The target is a tetratricopeptide repeat protein from an unclassified Okeania.

Target sequence: MRRFALYQESLQACDKVLEINPNAYWAWNVRGNVLNSLMRIEEALESYNKSLEIKPDYYYAWNGRCWAFNDLQKYQEALNSCDKAIEIAPNSVWPWNNRGVSLQGLKRYDEALDSFDKAIEIDPNNQKAINNRKELLDNFKQKL

Starting minibinder: MNEEEYTEEDFKKMKEKAKEAADNTGSISEDDVREIAREGAEQGFSKKQILALIFGFILQSLR

Here is the predicted structure of the unmutated complex.
């Protein structure tokens, strides 16, 4: 109840913000995040794109696009979005981890490893990046 | 309804509560969280609604 209820409350709060101020790019991004977490990925992309129409250098929304495209297994589009987020905010953990996922999906394993290593360098306690790196290395060892 | 009603302690509690619910381990920009809280307060949103907005924001760190 708590996590699902927060998703619905967050979405409702976003819609109220956007009713009052349709140019609230951060709210479009939050809306995208909630929709993506609810697996309403195409709606999430629409929200992230609206955020970026308003503020093209809002790196959170670029990372959100990367996240959404990865979930759709559109790895090249995800990589392009993550690279944009990194260009804007190179010390943010989230785009580096998502970039690793994109590159792994494109079977560019050395570059994926580098991206996960960057994420861990920025935040050594980021469990998602640590787990992703381990899974990638397990696959690499299996090939050796 | 104004920003002066938010203490640093209230702010941290909202961030940690949303972080716990989102089960995230990444860094969150305190300035961005503060901006969400400020705008929500200016529009008369309840603390619960502002928490929900912050929760939605930090979902970003789960990916």
């Amino acid at each position: 109840m708590r996590r699902f209820a927060l998703y619905q409350e967050s979405l409702q709060a976003c819609d109220k913000v956007l009713e009052i101020n349709p140019n609230a790019y951060w709210a479009w991004n939050v809306r995208g995040n909630v929709l993506n977490s609810l697996m309403r990925i195409e709606e999430a992309l629409e929200s992230y794109n609206k955020s970026l129409e308003i503020k093209p250098d809002y790196y959170y929304a670029w990372n959100g696009r990367c996240w959404a495209f990865n979930d759709l297994q559109k790895y090249q589009e995800a990589l392009n979005s993550c690279d944009k987020a990194i260009e804007i905010a190179p010390n943010s953990v989230w785009p580096w981890n998502n970039r690793g996922v994109s590159l792994q999906g494109l079977k560019r394993y050395d570059e994926a490893l580098d991206s996960f290593d960057k994420a861990i360098e920025i935040d050594p306690n980021n469990q998602k990046a640590i787990n992703n790196r381990k899974e990638l290395l397990d696959n690499f060892k299996q090939k050796l | 309804m104004n920003e002066e009603e938010y203490t640093e302690e209230d702010f941290k509690k909202m961030k940690e509560k949303a972080k716990e619910a989102a089960d995230n381990t990444g860094s969150i920009s305190e300035d961005d969280v503060r901006e969400i809280a400020r705008e929500g307060a200016e529009q008369g949103f309840s603390k619960k609604q502002i928490l929900a907005l912050i929760f939605g924001f930090i979902l970003q760190s789960l990916r």

All structures and binding outcomes described here are computed predictions; none has been measured.

Problem: How does p.Gly26Asn/p.Ile36Tyr/p.Arg63Asn affect the starting design? Binder Gly26 grazes the target, Ile36 rests on target Trp26, and Arg63 lies against target Trp67 while pairing with Asp71.

Solution: Predicted affinity falls sharply, so the starting design remains the current lead. No reliable bound structure emerges. Tyrosine may be too bulky beside target Trp26, but no substitution can be singled out.

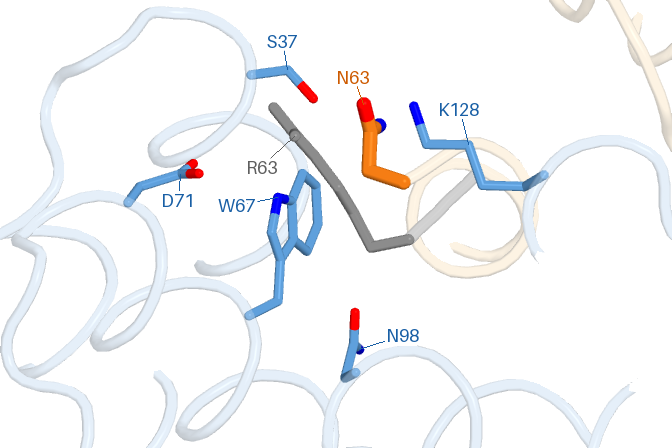
Binder p.Arg63Asn, old side chain gray and new orange, with target Trp67, Asp71 and Lys128 in blue. Only one of the repeated predictions is pictured each time, with dashes for its possible hydrogen bonds; a bond that most other predictions lack is treated as absent in the text.

Problem: What about p.Glu39Ser/p.Phe45Leu/p.Leu53Lys/p.Leu59Ile? Binder Glu39 hydrogen-bonds to target Trp26, Phe45 and Leu53 cover the patch around target Val17, and Leu59 meets target Tyr7 and Val34.

Solution: This mutant ranks far lower and cannot be placed with confidence. A likely cause is burying the charge of binder Lys53 in a nonpolar patch.

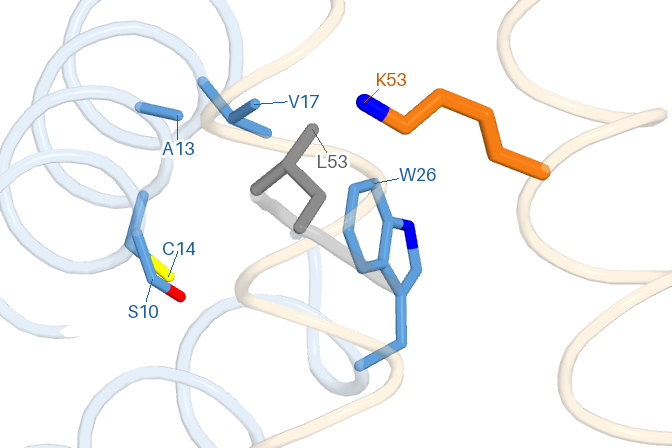
Binder p.Leu53Lys, overlaid on the earlier pose, with target Ala13, Val17 and Trp26.

Problem: How does p.Lys17Leu/p.Thr25Gly/p.Glu39Asn/p.Arg63Asn fare? Binder Lys17 has no lasting contact, Thr25 skims target Asn125, Glu39 bonds to target Trp26, and Arg63 pairs with target Asp71.

Solution: It is a poorer predicted binder. Leu17 still has no steady partner, and Gly25 only brushes the target. Binder Asn39 scarcely reaches target Trp26, while binder Asn63 keeps target Trp67 but loses the salt bridge. These losses, or a looser loop, may be responsible.

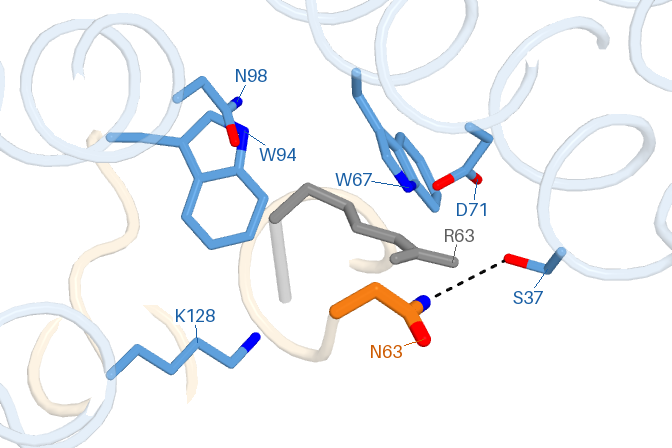
Binder p.Arg63Asn with target Trp67, Asp71 and Lys128.

Problem: Binder Phe45 touches target Lys16 and Val17, Leu59 touches target Tyr7, and Gln60 hydrogen-bonds to target Asn29 and Asn33. What does p.Phe45Leu/p.Leu59Arg/p.Gln60Met do?

Solution: Predicted binding is essentially unchanged, and the current lead stays. Binder Leu45 keeps both partners, Arg59 bonds to target Tyr7 but nears the positive Arg3 and Lys128, and binder Met60 makes backbone hydrogen bonds to target Asn63 and Asn98. Gains and losses may cancel.

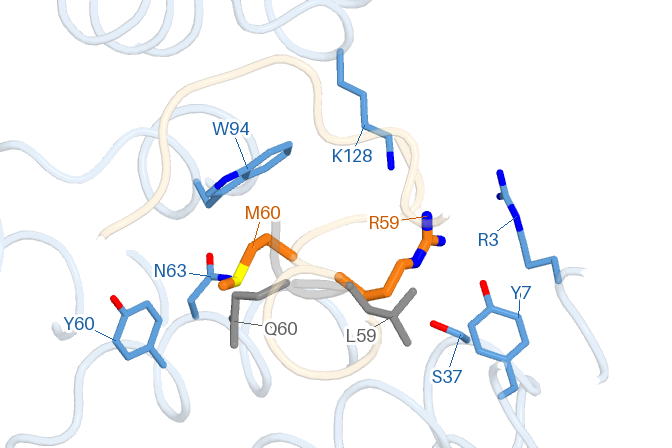
Binder p.Leu59Arg/p.Gln60Met with target Arg3, Tyr7, Tyr60 and Trp94.

Problem: What follows from p.Thr25Ser/p.Ala52Leu/p.Phe57Pro/p.Leu62Asp? Binder Thr25 is peripheral, Ala52 sits on target Glu9 and Ser10, Phe57 on target Val30 and Tyr60, and the Leu62 backbone bonds to target Lys128.

Solution: Predicted binding is greatly reduced, leaving no trustworthy model of the complex. Proline lacks a backbone hydrogen-bond donor and probably disrupts the binder's third helix.

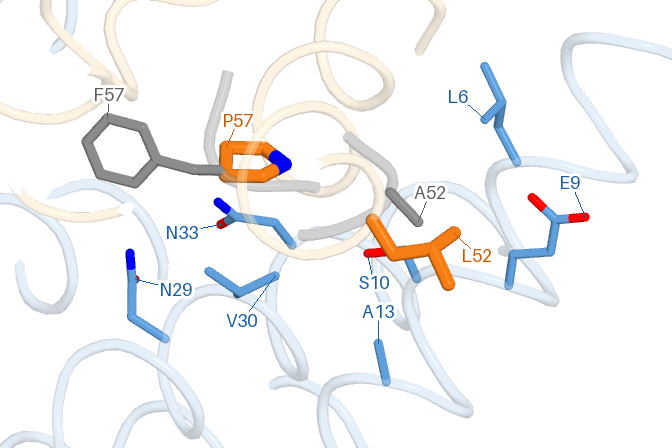
Binder p.Ala52Leu/p.Phe57Pro, overlaid on the earlier pose, with target Ser10, Val30 and Asn33.

Problem: Where does p.Glu39Tyr/p.Phe55Trp/p.Gly56Ser rank? Binder Glu39 contacts target Trp26, Phe55 leans on target Leu6 and Tyr7, and the Gly56 backbone bonds to target Asn33.

Solution: It ranks much lower, and its placement is uncertain. Every substitution adds bulk, which may stop the helices from settling close to the target.

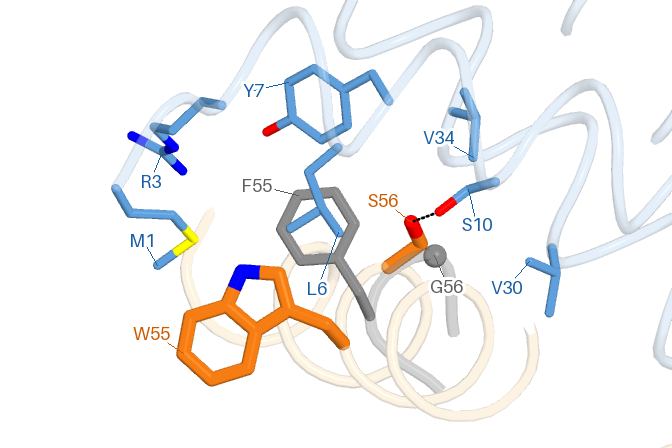
Binder p.Phe55Trp/p.Gly56Ser with target Leu6, Tyr7, Ser10 and Val30.

Problem: Asp32, in the binder's second helix, rests on target Tyr60 and hydrogen-bonds to it. What does p.Asp32Glu change?

Solution: Predicted affinity rises, and this mutant becomes the current lead. Binder Glu32 bonds to target Tyr58 and lies against both tyrosines, while binder Ser29 now bonds to target Tyr60. The extra methylene seems to give the same charge a more useful reach.

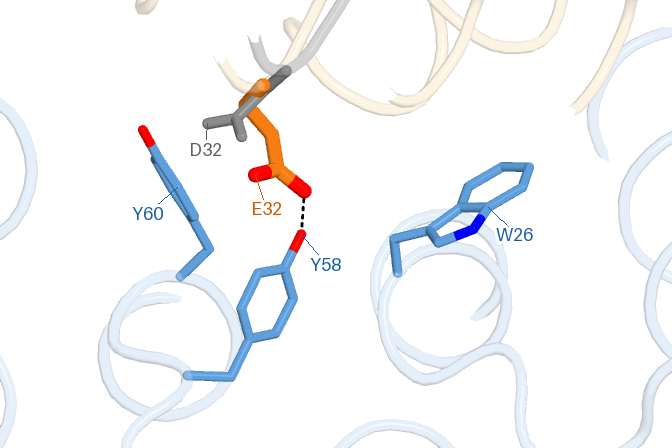
Binder p.Asp32Glu with target Trp26, Tyr58 and Tyr60.

Problem: How does p.Gly26Thr/p.Phe45Tyr/p.Phe57Ala compare? Binder Gly26 skims target Asp123, Phe45 covers target Ala13, Lys16 and Val17, and Phe57 now meets target Tyr60 and Trp94.

Solution: The mutant ranks lower. Binder Thr26 stays peripheral, Tyr45 shifts to target Val17 and Trp26, and binder Ala57 retains only a backbone bond. Losing the aromatic packing at 57 plausibly contributes.

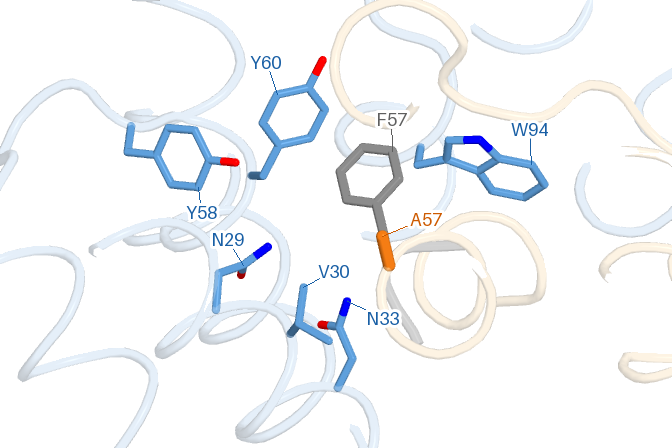
Binder p.Phe57Ala with target Asn33, Tyr60 and Trp94.

Problem: What happens with p.Asp23Trp/p.Gln49Arg/p.Gln60Asn/p.Arg63His? Binder Asp23 and Arg63 form salt bridges with target Arg3 and Asp71, respectively. Binder Gln49 grazes target Ala13, and Gln60 bonds to target Asn29, Asn33 and Asn63.

Solution: Predicted binding is reduced. Binder Arg49 gains packing on target Ala13 and Lys16, and His63 stays on target Trp67. However, binder Trp23 finds no steady partner and Asn60 misses target Asn63. The lost salt bridges may outweigh the gains.

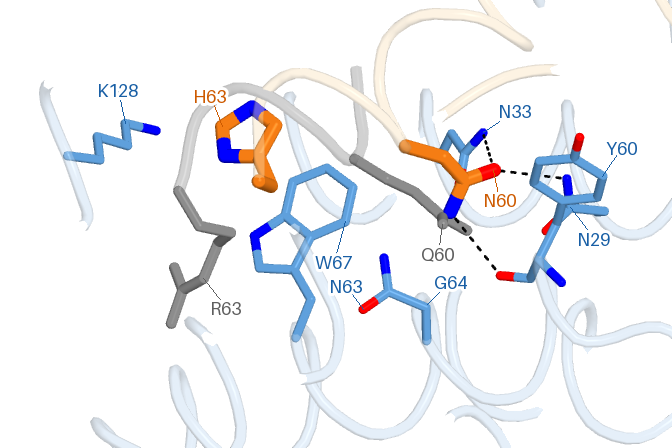
Binder p.Gln60Asn/p.Arg63His with target Asn29, Asn33, Asn63 and Trp67.

Problem: And p.Glu39Ile/p.Gln43Glu/p.Phe57Val/p.Ser61Asp? Binder Glu39 bonds to target Trp26, Gln43 brushes target Ile20, and Phe57 and Ser61 both contact target Trp94.

Solution: This is a far poorer predicted binder. Its Ile39, Glu43 and Asp61 all contact those same partners, but Val57 reaches neither target Tyr60 nor Trp94. The missing ring is again suspect, as is valine's weak helix preference.

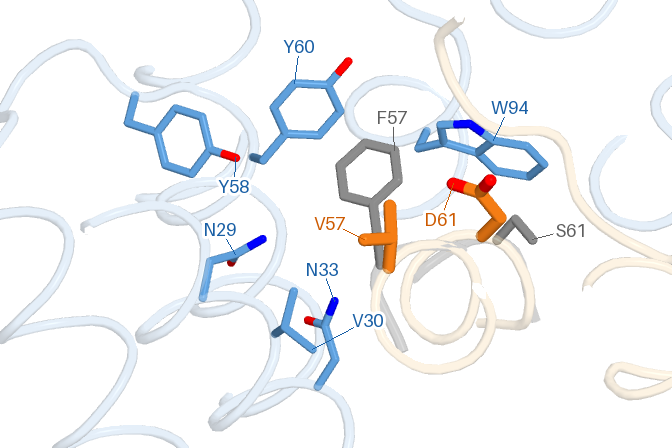
Binder p.Phe57Val/p.Ser61Asp with target Val30, Tyr60 and Trp94.

Problem: Binder Thr25 sits in a loop, lightly touching target Asn125 and Gln127. What does p.Thr25Gly do alone?

Solution: Predicted affinity falls. Gly25 has no lasting contact, and binder Ile28, Phe57 and Gln60 all lose their packing against target Trp94. A more flexible loop may unsettle the neighboring interface.

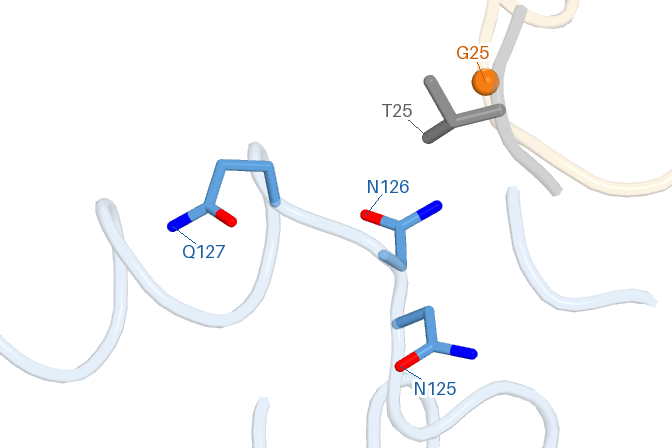
Binder p.Thr25Gly with target Asn125, Asn126 and Gln127.

Problem: How does p.Ile36Leu/p.Phe55Trp/p.Phe57Leu/p.Leu62Glu fare? Binder Ile36 meets target Trp26, Phe55 target Leu6 and Tyr7, Phe57 target Tyr60 and Trp94, and Leu62 target Lys128.

Solution: It ranks far below the current lead, with no dependable structure to explain why. Both phenylalanines were also replaced in earlier low-ranking mutants, suggesting that their shape matters.

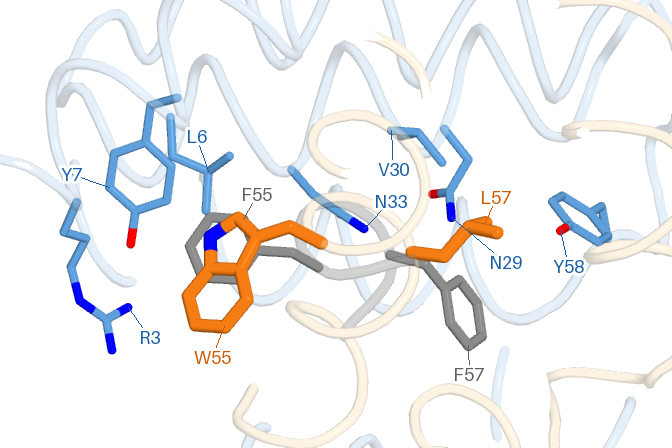
Binder p.Phe55Trp/p.Phe57Leu with target Leu6, Tyr7, Val30 and Asn33.

Problem: Binder Ala52 lies against target Glu9 and Ser10. What is the effect of p.Ala52Leu?

Solution: Predicted binding is about the same, so alanine stays. Leucine keeps the same contacts, implying spare room. This substitution was therefore probably not the main trouble in the proline mutant.

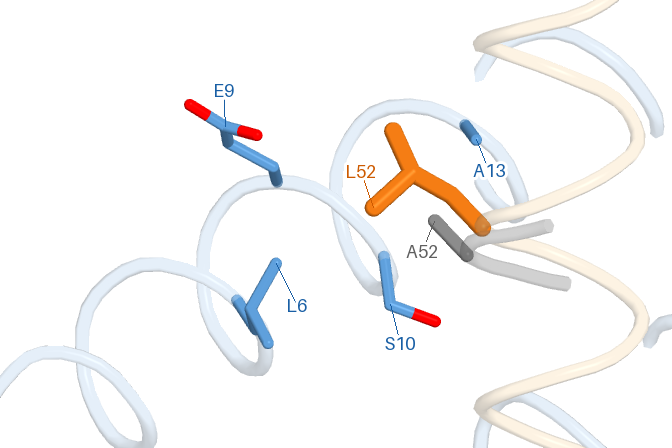
Binder p.Ala52Leu with target Leu6, Glu9, Ser10 and Ala13.

Problem: Binder Gln60 hydrogen-bonds to target Asn29, Asn33 and Asn63 and touches target Trp67 and Trp94. How does p.Gln60Gly rank?

Solution: It ranks roughly level and is not adopted. Glycine only grazes the site, while binder Met14 and Lys17 gain contact with target Leu6. Perhaps glutamine's bonds merely repay the cost of shedding water.

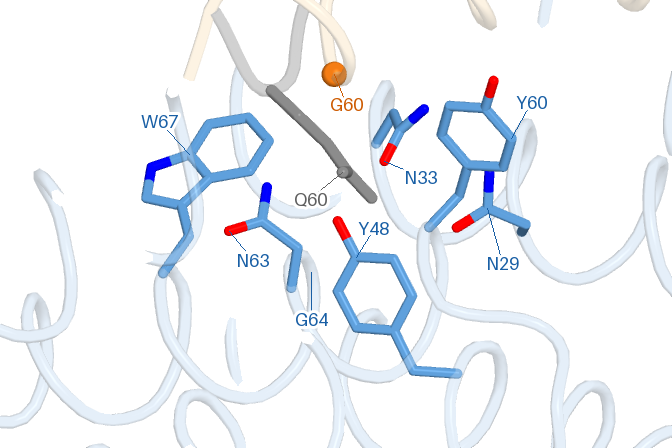
Binder p.Gln60Gly with target Asn29, Asn33, Asn63 and Trp67.

Problem: What about p.Ser29Asp/p.Gln60Gly/p.Arg63Gln? Binder Ser29 bonds to target Tyr60, Gln60 to the target's asparagines, and Arg63 pairs with target Asp71.

Solution: Predicted binding is improved, making this the current lead. Binder Asp29 keeps the bond to target Tyr60, and Gly60 makes little contact. Binder Gln63 loses the salt bridge but rests on target Trp67, its backbone bonding to target Asn98. These contacts do not clearly explain the gain.

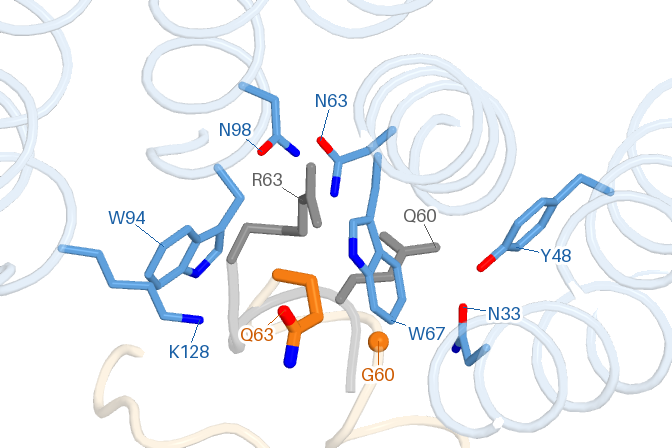
Binder p.Gln60Gly/p.Arg63Gln with target Asn33, Trp67 and Asn98.

Problem: What follows from p.Lys13Glu/p.Ser27Asn/p.Glu39Asn/p.Gln43Leu? Binder Lys13 and Ser27 lack steady contacts, Glu39 bonds to target Trp26, and Gln43 skims target Ile20.

Solution: This better predicted binder becomes the current lead. Its Leu43 covers target Val17 and Ile20, Asn27 bonds to target Asp123, Asn39 touches target Trp26 without a hydrogen bond, and Glu13 has no steady partner. The added nonpolar packing and new bond may both help, though neither is tested alone.

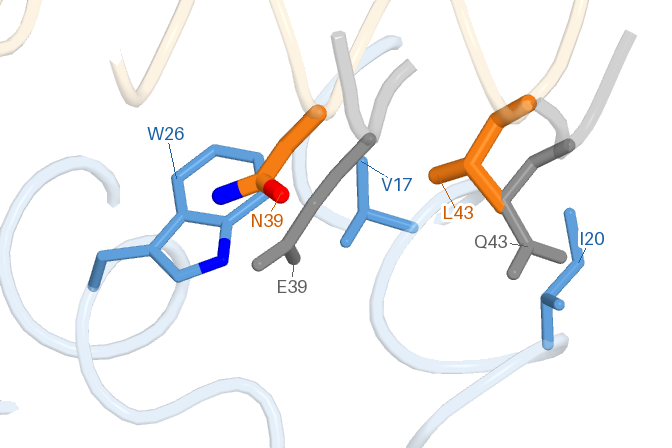
Binder p.Glu39Asn/p.Gln43Leu with target Val17, Ile20 and Trp26.

Problem: How does p.Gly26Arg/p.Phe57Leu/p.Leu62Trp compare? Binder Gly26 brushes target Asp123, Phe57 leans on target Tyr60, and Leu62 grazes target Trp94 and Lys128.

Solution: Predicted affinity falls steeply. Binder Arg26 gains a salt bridge to target Asp123 and Trp62 settles on target Trp94, but binder Leu57 loses target Tyr60. New peripheral contacts apparently cannot replace that aromatic packing, although the other substitutions may carry costs too.

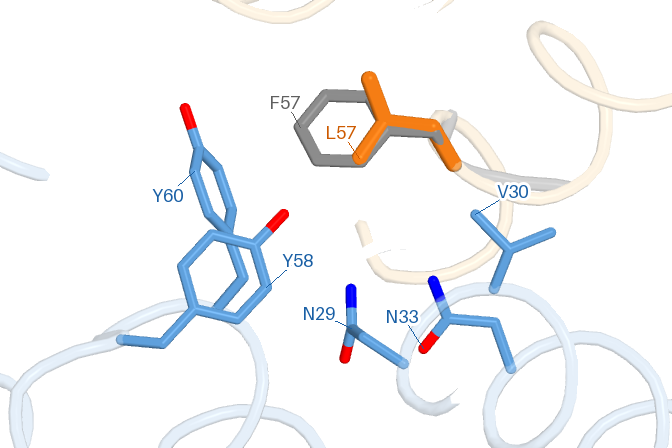
Binder p.Phe57Leu with target Val30, Asn33 and Tyr60.

The best design overall carries p.Lys13Glu/p.Ser27Asn/p.Ser29Asp/p.Asp32Glu/p.Glu39Asn/p.Gln43Leu/p.Gln60Gly/p.Arg63Gln. It ranks far higher than the start and has a confidently predicted interface.

Final sequence: MNEEEYTEEDFKEMKEKAKEAADNTGNIDEDEVREIARNGAELGFSKKQILALIFGFILGSLQ

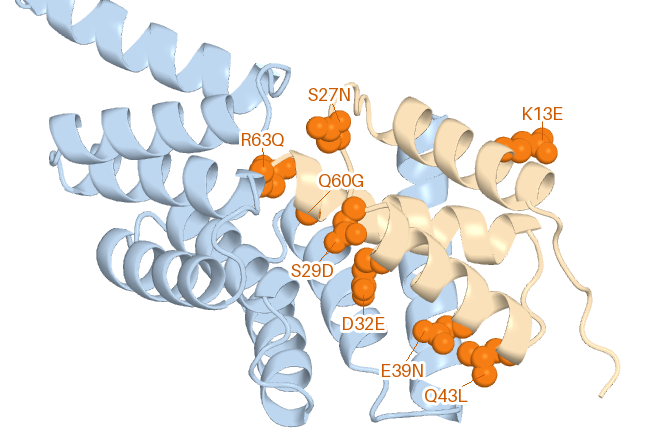
The final complex, target pale blue and binder pale orange, with side chains that differ from the start as orange spheres.

The predictions favor a binder whose third helix presents a closely fitting nonpolar face: Leu53 on target Ala13, Cys14 and Trp26, Phe55 on target Leu6 and Tyr7, Phe57 on target Tyr60, and Leu59 on target Tyr7 and Val34. Among them, the binder's small Gly56 bonds through its backbone to target Asn33. Binder Ile36, Leu43 and Phe45 extend the nonpolar cover over target Trp26, Ile20 and Val17.

Around this core, the predictions favor polar side chains with suitable reach. Binder Glu32, beside target Tyr58 and Tyr60, is the only gain shown in isolation; binder Asn27 and Asp29 offer hydrogen bonds but arrive with other substitutions. Binder position 52 tolerates leucine, 60 needs no side chain, and 63 can do without its salt bridge.

The predictions disfavor glycine at binder position 25, and every mutant lacking Phe57 ranks lower, though always with other substitutions present. On similarly mixed evidence, they argue against a charge at binder position 53 and extra bulk at 36, 55 or 56.